Researcher: The target is the aggregation promoting factor surface protein of Lactobacillus, possibly just one domain of it: MYLPQNEDLSLLFTALYTAHSGISNSQYRKYYGRLSASERAAKLWIAKRESGYNYHARNGKYYGRFQLDSSYLHGNYSVANQERTADRYVKGRYGSWAAAKRFWLAHNLY

The starting antibody Fv, with its heavy chain (HC) and light chain (LC) each numbered sequentially, is: VH: EVQLVESGGGLVQPKGSLKLSCAASGFTFSDYDMNWVRQAPGKGLEWVARILDKSLSYVTYYADSVKDRFTISRDDSQSMLYLQMNNLKTEDTAMYYCVRDMFAYWGQGTSVTVSS VL: DIQMTQSPASLSASVGETVTITCRASGNIDDGLAWFQQKQGKSPQLLVYNADNLKDGVPSRFSGSGSGTQYSLKINSLQPEDFGSYYCQHDWSRRTTFGGGTKLEIK

This is the structural model for those sequences.
Amino acid sequence: MYLPQNEDLSLLFTALYTAHSGISNSQYRKYYGRLSASERAAKLWIAKRESGYNYHARNGKYYGRFQLDSSYLHGNYSVANQERTADRYVKGRYGSWAAAKRFWLAHNLY
Amino acid sequence: EVQLVESGGGLVQPKGSLKLSCAASGFTFSDYDMNWVRQAPGKGLEWVARILDKSLSYVTYYADSVKDRFTISRDDSQSMLYLQMNNLKTEDTAMYYCVRDMFAYWGQGTSVTVSS
Amino acid sequence: DIQMTQSPASLSASVGETVTITCRASGNIDDGLAWFQQKQGKSPQLLVYNADNLKDGVPSRFSGSGSGTQYSLKINSLQPEDFGSYYCQHDWSRRTTFGGGTKLEIK
Repeated sequence: MYLPQNEDLSLLFTALYTAHSGISNSQYRKYYGRLSASERAAKLWIAKRESGYNYHARNGKYYGRFQLDSSYLHGNYSVANQERTADRYVKGRYGSWAAAKRFWLAHNLY
Repeated sequence: EVQLVESGGGLVQPKGSLKLSCAASGFTFSDYDMNWVRQAPGKGLEWVARILDKSLSYVTYYADSVKDRFTISRDDSQSMLYLQMNNLKTEDTAMYYCVRDMFAYWGQGTSVTVSS
Repeated sequence: DIQMTQSPASLSASVGETVTITCRASGNIDDGLAWFQQKQGKSPQLLVYNADNLKDGVPSRFSGSGSGTQYSLKINSLQPEDFGSYYCQHDWSRRTTFGGGTKLEIK
């Protein structure tokens, strides 16, 4: 198992997760199903690399599926908050998930 | 405790220049994109500029109202954000706020008055 | 750029009333909307982020709602300390914008 970007030991010992683990079908449609195929693929790619899709992953100040700065979550660790905050972070910083993935490939982080 | 403290405001004549500073503390400054937001007296909030962190090569974005006159910059070694304002107009009269990425942390502002 | 149209521009209400402020985006912002409160002479304070999430310490009488391009802030049982100005903001692009604001005056 290769986990180069995260040193959170809880991630190393978690059960295997899929992209659908910990998220309802309606939430998956909202946060992934409505994206273009390329945007969805990039978003899932980053989620896998950052946490293995784990909404409960911890690594210092970083938390959850996308390893966001926990200060951005304001104590709300729900699926909905993680997904919306990640989308907003990526839109505000990179413009798209595809752009965020390209950055990750060049720098091994996003 | 996150703190953002603006300084450098004052009274300046039209077509003059002024450089605003923001001292950051209580967080790793270099990890965050930064913004300036302004508010003219009795008016609403207006976003002015954004500078990304080093990982995105300090790319900058500006509101159309200030483009080519204002320059946002940062010094990560000193945890400082700057706004260089040139060719000032009376419309630039405002309180200027330093704001951290995601907009949860705001400074108290520094006042700029552009008047003859 | 996405424009934010906020209404009403001003509002007078009595303590105990419920008020609603609305904000319309010129394009879809997918819940990337925040609400700020600004009391006279103070910096803006984040109340609601991601359309409906209350920031820590914000009283539960505040609530955000909406989706797509239409969003609202509701204040139930208005208190004297709720007087001030309110702004919506989208942060759904590299160039954020604020609504024009709503000045809330307590009768």

Modeller: All structures and binding changes here are computed predictions, not laboratory measurements.

Researcher: The first round mutates LC Trp92 to Gly and LC Arg94 to Glu. The tryptophan lies against target Asp87, Arg88 and Lys91; the arginine hydrogen-bonds to target Tyr94's backbone. Does this damage the interface?

Modeller: Yes, predicted binding suffers badly. The variant has no reliable placement on the target, so I can't describe its contacts or separate the mutations. The starting design remains the parent.

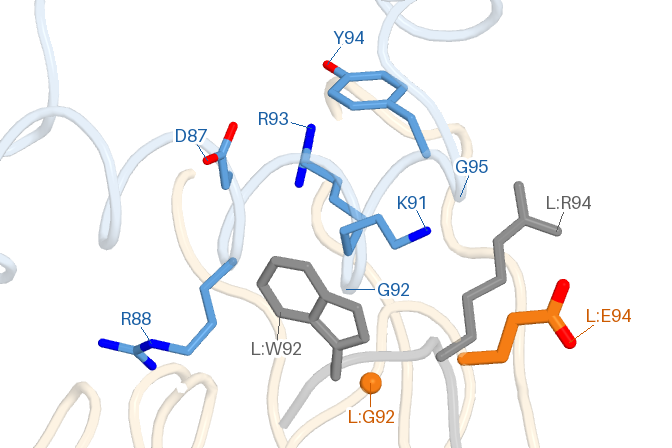
LC Trp92 to Gly and Arg94 to Glu, overlaid on the parent's pose near target Arg88, Lys91 and Tyr94, with old side chains gray, new ones orange and target residues blue. Throughout, dashed lines are the polar contacts of just the one model drawn; the text goes by what most predictions agree on, which may be fewer bonds.

Researcher: HC Asp101, in CDR-H3, hydrogen-bonds to target Tyr72. If HC Asp101 to Tyr were the only difference, would binding stay the same?

Modeller: No, it is predicted to increase. The new ring rests against target Tyr72, which probably favors nonpolar contact over a charged neighbor. This becomes the parent.

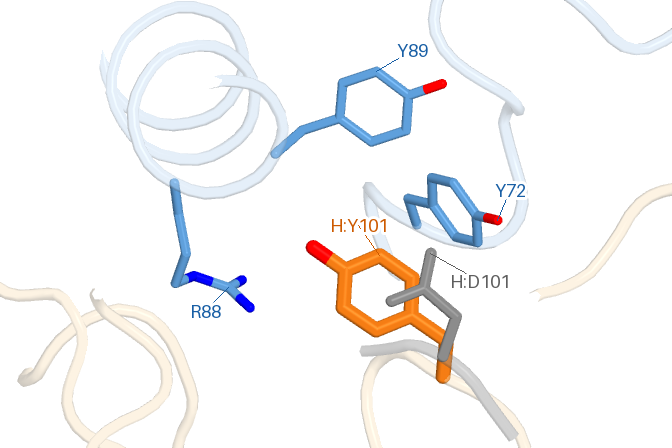
HC Asp101 to Tyr, with target Tyr72, Arg88 and Tyr89.

Researcher: HC Ser55 hydrogen-bonds to target Arg93, and LC Asp91 forms a salt bridge with target Arg88. What follows from HC Ser55 to Pro with LC Asp91 to Glu?

Modeller: Improvement, as predicted. The proline only grazes the target, while the glutamate keeps the bridge and lies along Arg88. HC Tyr101 also reaches target Arg93. Proline may stiffen CDR-H2, or glutamate's length may help; neither is tested alone. Both carry forward.

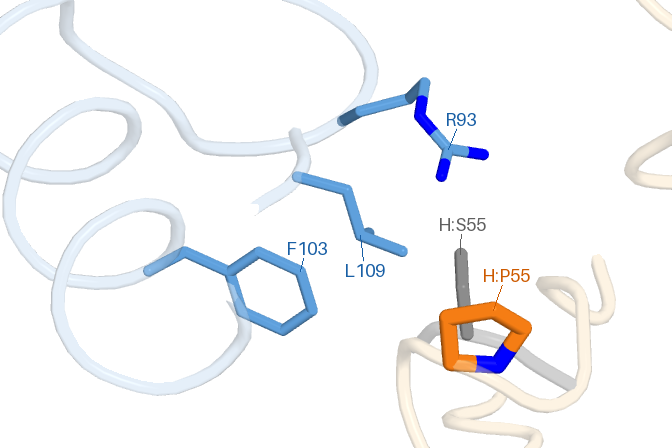
HC Ser55 to Pro, with target Arg93, Phe103 and Leu109.

Researcher: LC Asp31, in CDR-L1, forms salt bridges with target Lys30 and Arg84. Does LC Asp31 to Trp improve complementarity?

Modeller: Yes, modelled binding improves. Tryptophan covers target Lys30, Tyr31, Arg84 and Asp87, hydrogen-bonding to the last, and LC Asp30 gains a bridge to target Arg34. Burying this helical surface plausibly outweighs the lost charge pairing. The parent now includes it.

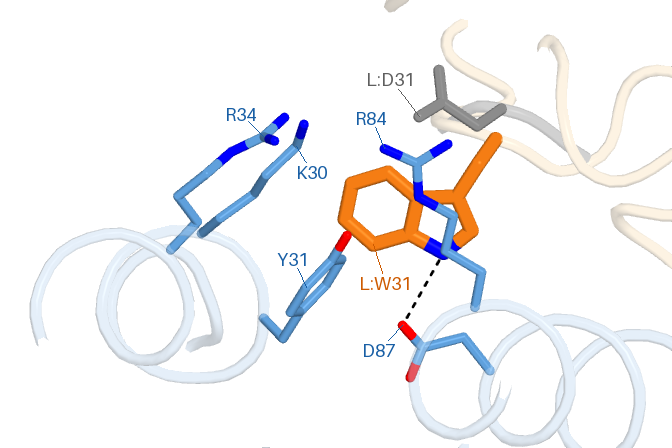
LC Asp31 to Trp, with target Lys30, Tyr31, Arg84 and Asp87.

Researcher: HC Tyr101 now touches target Tyr72, Tyr89 and Arg93. Does HC Tyr101 to Ile harm the interface?

Modeller: No, binding likely holds. Isoleucine meets the same residues, suggesting that nonpolar bulk matters more here than an aromatic ring. The parent keeps tyrosine.

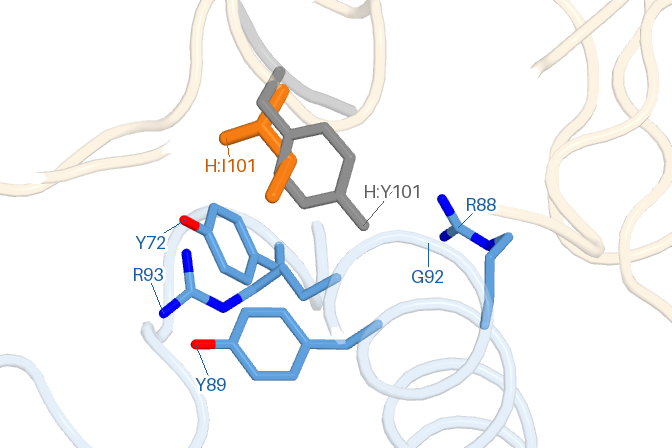
HC Tyr101 to Ile, with target Tyr72, Tyr89 and Arg93.

Researcher: LC Trp92 still lies against target Asp87, Arg88 and Lys91. With only LC Trp92 to Gly, would binding be unchanged?

Modeller: No, the prediction drops sharply. Glycine makes only glancing contact, and LC Trp31 loses target Asp87. The large ring apparently covers the helix and supports its neighbor. Its removal could alone explain the first round. Trp92 stays.

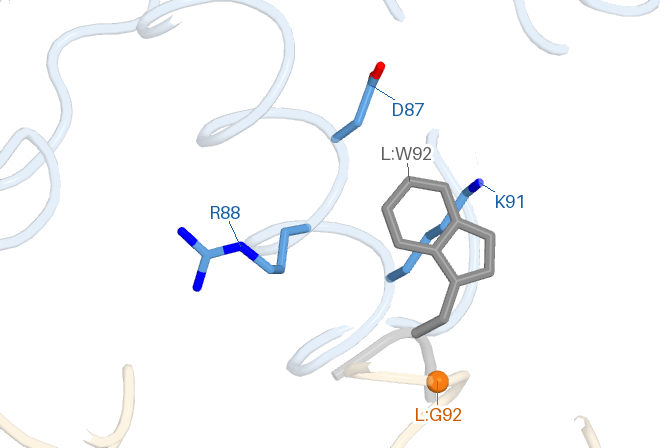
LC Trp92 to Gly, with target Asp87, Arg88 and Lys91.

Researcher: HC Arg100 hydrogen-bonds to target Ser71, and HC Tyr101 contacts target Tyr72, Tyr89 and Arg93. What is your verdict on HC Arg100 to Leu with HC Tyr101 to Ser?

Modeller: Decline, by prediction. Leucine finds no lasting partner, and serine offers just a hydrogen bond to target Tyr72. Losing bulk at 101 fits the earlier rounds, but losing the arginine may contribute too. Neither is kept.

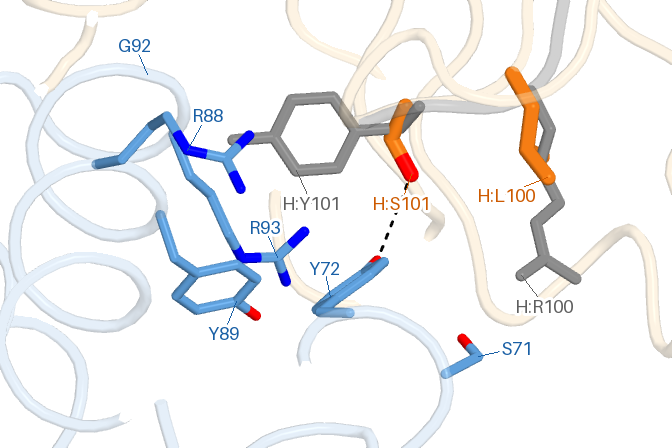
HC Arg100 to Leu and Tyr101 to Ser, with target Ser71, Tyr72 and Tyr89.

Researcher: In CDR-H1, HC Tyr32 hydrogen-bonds to target Lys61 and Asp69 and rests against Asp69 and Tyr72. HC Asp33 bridges to target Arg93. Do HC Tyr32 to Phe and HC Asp33 to Asn improve the fit?

Modeller: No, computed binding worsens. Phenylalanine preserves the ring contacts but lacks the hydrogen-bonding hydroxyl, and asparagine reduces the salt bridge to a hydrogen bond. Either loss could be responsible. The parent stands.

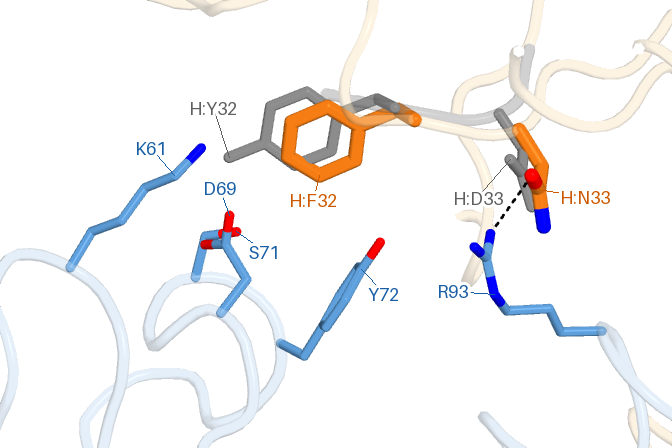
HC Tyr32 to Phe and Asp33 to Asn, with target Lys61, Asp69, Tyr72 and Arg93.

Researcher: HC Tyr32 engages target Lys61, Asp69 and Tyr72, while HC Ala104 just brushes target His74. Would HC Tyr32 to Thr with HC Ala104 to Phe hurt?

Modeller: Yes, predicted binding falls steeply. Threonine makes no stable contact. Phenylalanine meets target His74, but LC Tyr49 loses it. Threonine is probably too short, and phenylalanine may crowd its surroundings. Both are dropped.

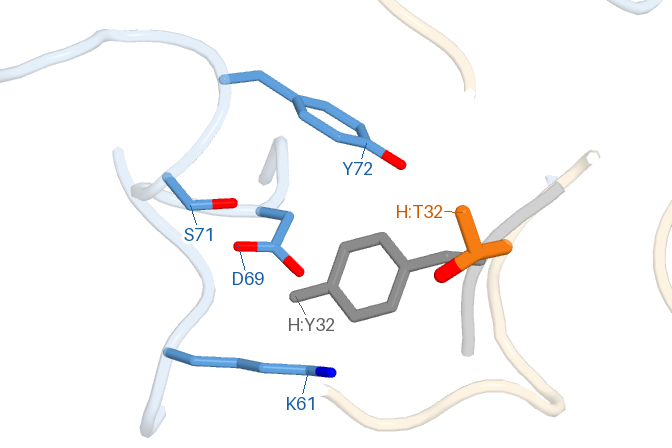
HC Tyr32 to Thr, with target Lys61, Asp69 and Tyr72.

Researcher: LC Asn53 skims target Asn76, Asn81 and Arg84, and LC Ser93 skims target Lys91 and Gly92. Would binding stay level with LC Asn53 to Tyr and LC Ser93 to Glu?

Modeller: Yes, it is expected to stay about the same. Tyrosine settles against the residues asparagine skimmed, while glutamate remains marginal. The extra contact brings no evident gain, so the parent is unchanged.

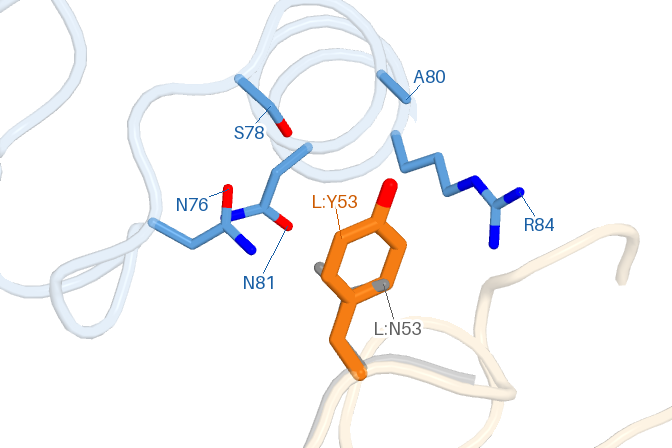
LC Asn53 to Tyr, with target Asn76, Asn81 and Arg84.

Researcher: HC Asp33 and LC Asp30 form salt bridges with target Arg93 and Arg34, respectively. What verdict describes HC Asp33 to Ser with LC Asp30 to Trp?

Modeller: Decline, in the model. Serine hardly reaches target Arg93, tryptophan leans on target Arg34, and LC Trp31 loses target Asp87. These arginines may prefer acidic partners, though I can't divide the blame. Both aspartates stay.

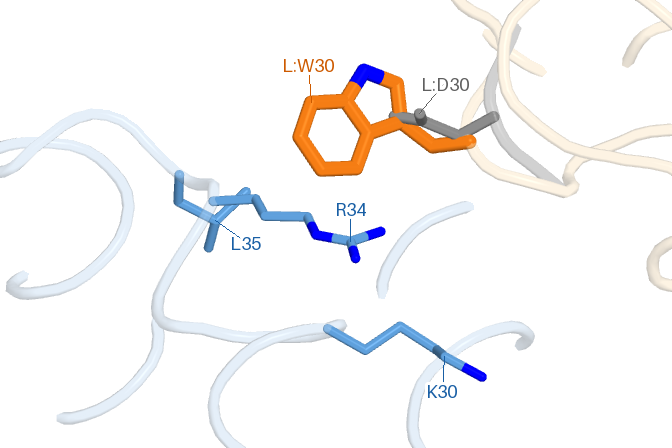
LC Asp30 to Trp, with target Lys30, Arg34 and Leu35.

Researcher: HC Tyr32 contacts target Lys61, Asp69 and Tyr72; HC Leu56 sits against target Arg93, Tyr94 and Phe103. Do HC Tyr32 to Arg and HC Leu56 to Trp make a better match?

Modeller: No, predicted binding is much worse. Arginine bridges to target Asp69 and touches Tyr72 but loses Lys61, while HC Arg100 loses target Ser71. Tryptophan keeps leucine's partners. A positive charge near target Lys61 may be unwelcome, or tryptophan too bulky. Neither carries forward.

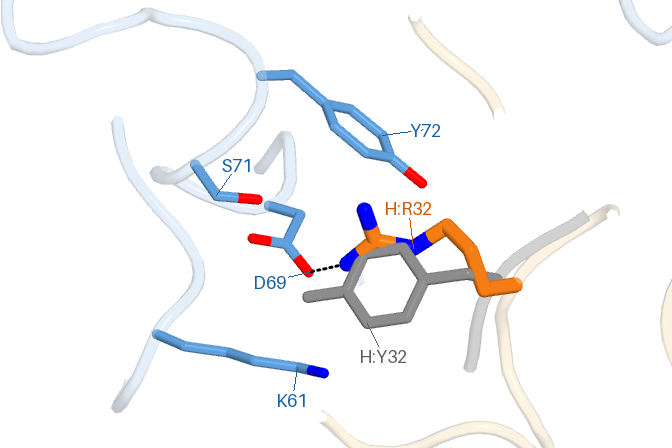
HC Tyr32 to Arg, with target Lys61, Asp69, Ser71 and Tyr72.

Researcher: LC Arg94 now rests against target Tyr94. Does LC Arg94 to Tyr weaken the interface?

Modeller: No, modelled binding holds. The new ring touches target Arg93 and Tyr94 and hydrogen-bonds to the latter's backbone. Positive charge seems dispensable here, but without a gain the parent keeps arginine.

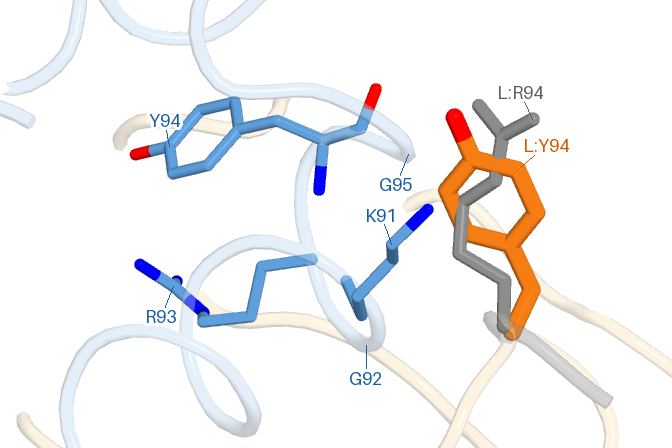
LC Arg94 to Tyr, with target Arg93 and Tyr94.

Researcher: HC Leu56 contacts target Arg93, Tyr94 and Phe103. With HC Leu56 to Met alone, would binding remain the same?

Modeller: Yes, roughly, according to the prediction. Methionine reaches the same patch, which appears to accept either medium-sized hydrophobic side chain. Leucine stays.

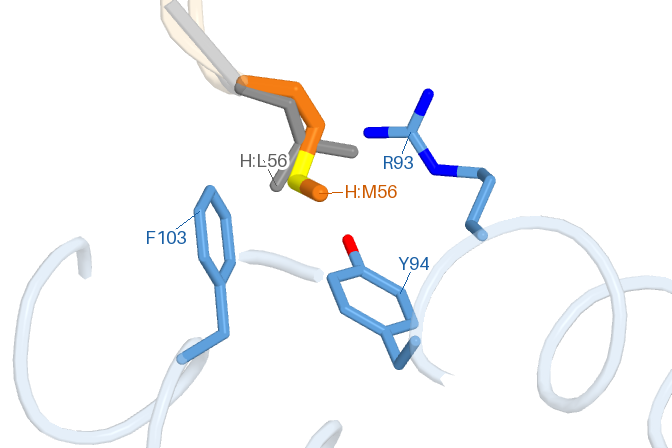
HC Leu56 to Met, with target Arg93, Tyr94 and Phe103.

Researcher: LC Asp56 only grazes target His74. What is the effect of LC Asp56 to Asn?

Modeller: None to speak of is predicted. Asparagine hydrogen-bonds to target His74's backbone, but such a peripheral bond may merely replace one with water. The parent is retained.

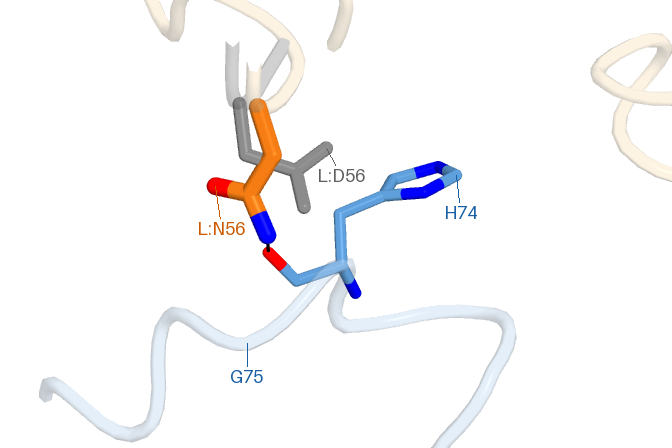
LC Asp56 to Asn, with target His74 and Gly75.

Researcher: Which design is best overall?

Modeller: The one combining HC Ser55 to Pro, HC Asp101 to Tyr, LC Asp31 to Trp and LC Asp91 to Glu. It has a confidently modelled interface and is predicted to bind far better than the start: VH: EVQLVESGGGLVQPKGSLKLSCAASGFTFSDYDMNWVRQAPGKGLEWVARILDKPLSYVTYYADSVKDRFTISRDDSQSMLYLQMNNLKTEDTAMYYCVRYMFAYWGQGTSVTVSS VL: DIQMTQSPASLSASVGETVTITCRASGNIDWGLAWFQQKQGKSPQLLVYNADNLKDGVPSRFSGSGSGTQYSLKINSLQPEDFGSYYCQHEWSRRTTFGGGTKLEIK

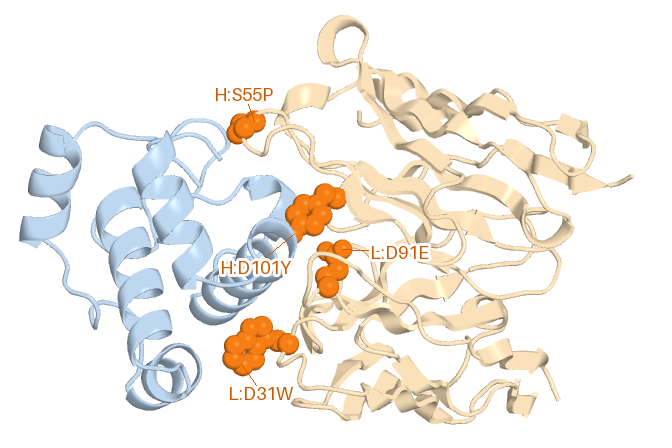
The final complex, with the target pale blue, the binder pale orange and side chains that differ from the start as orange spheres.

Researcher: What does this target want from a binder?

Modeller: The predictions favor broad side chains over its helices: tryptophan at LC 31 and LC 92, around target Arg84 to Lys91, and tyrosine or isoleucine at HC 101, against target Tyr72 and Tyr89. Leucine or methionine suits HC 56, beside target Phe103.

Around these, the favored design pairs acids with the target's basic residues: HC Asp31 with Lys61, HC Asp33 and Asp53 with Arg93, LC Asp30 with Arg34, LC Asp52 with Arg84 and LC Glu91 with Arg88. It also keeps HC Tyr32, whose ring and hydroxyl both engage the target.

The clearest thing to avoid is stripping the side chain from LC Trp92. Replacing HC Tyr32, neutralizing HC Asp33 or putting serine at HC 101 also looks risky, although each comes paired with another mutation. Extra contacts at LC 53, 56 and 94 bring no predicted gain.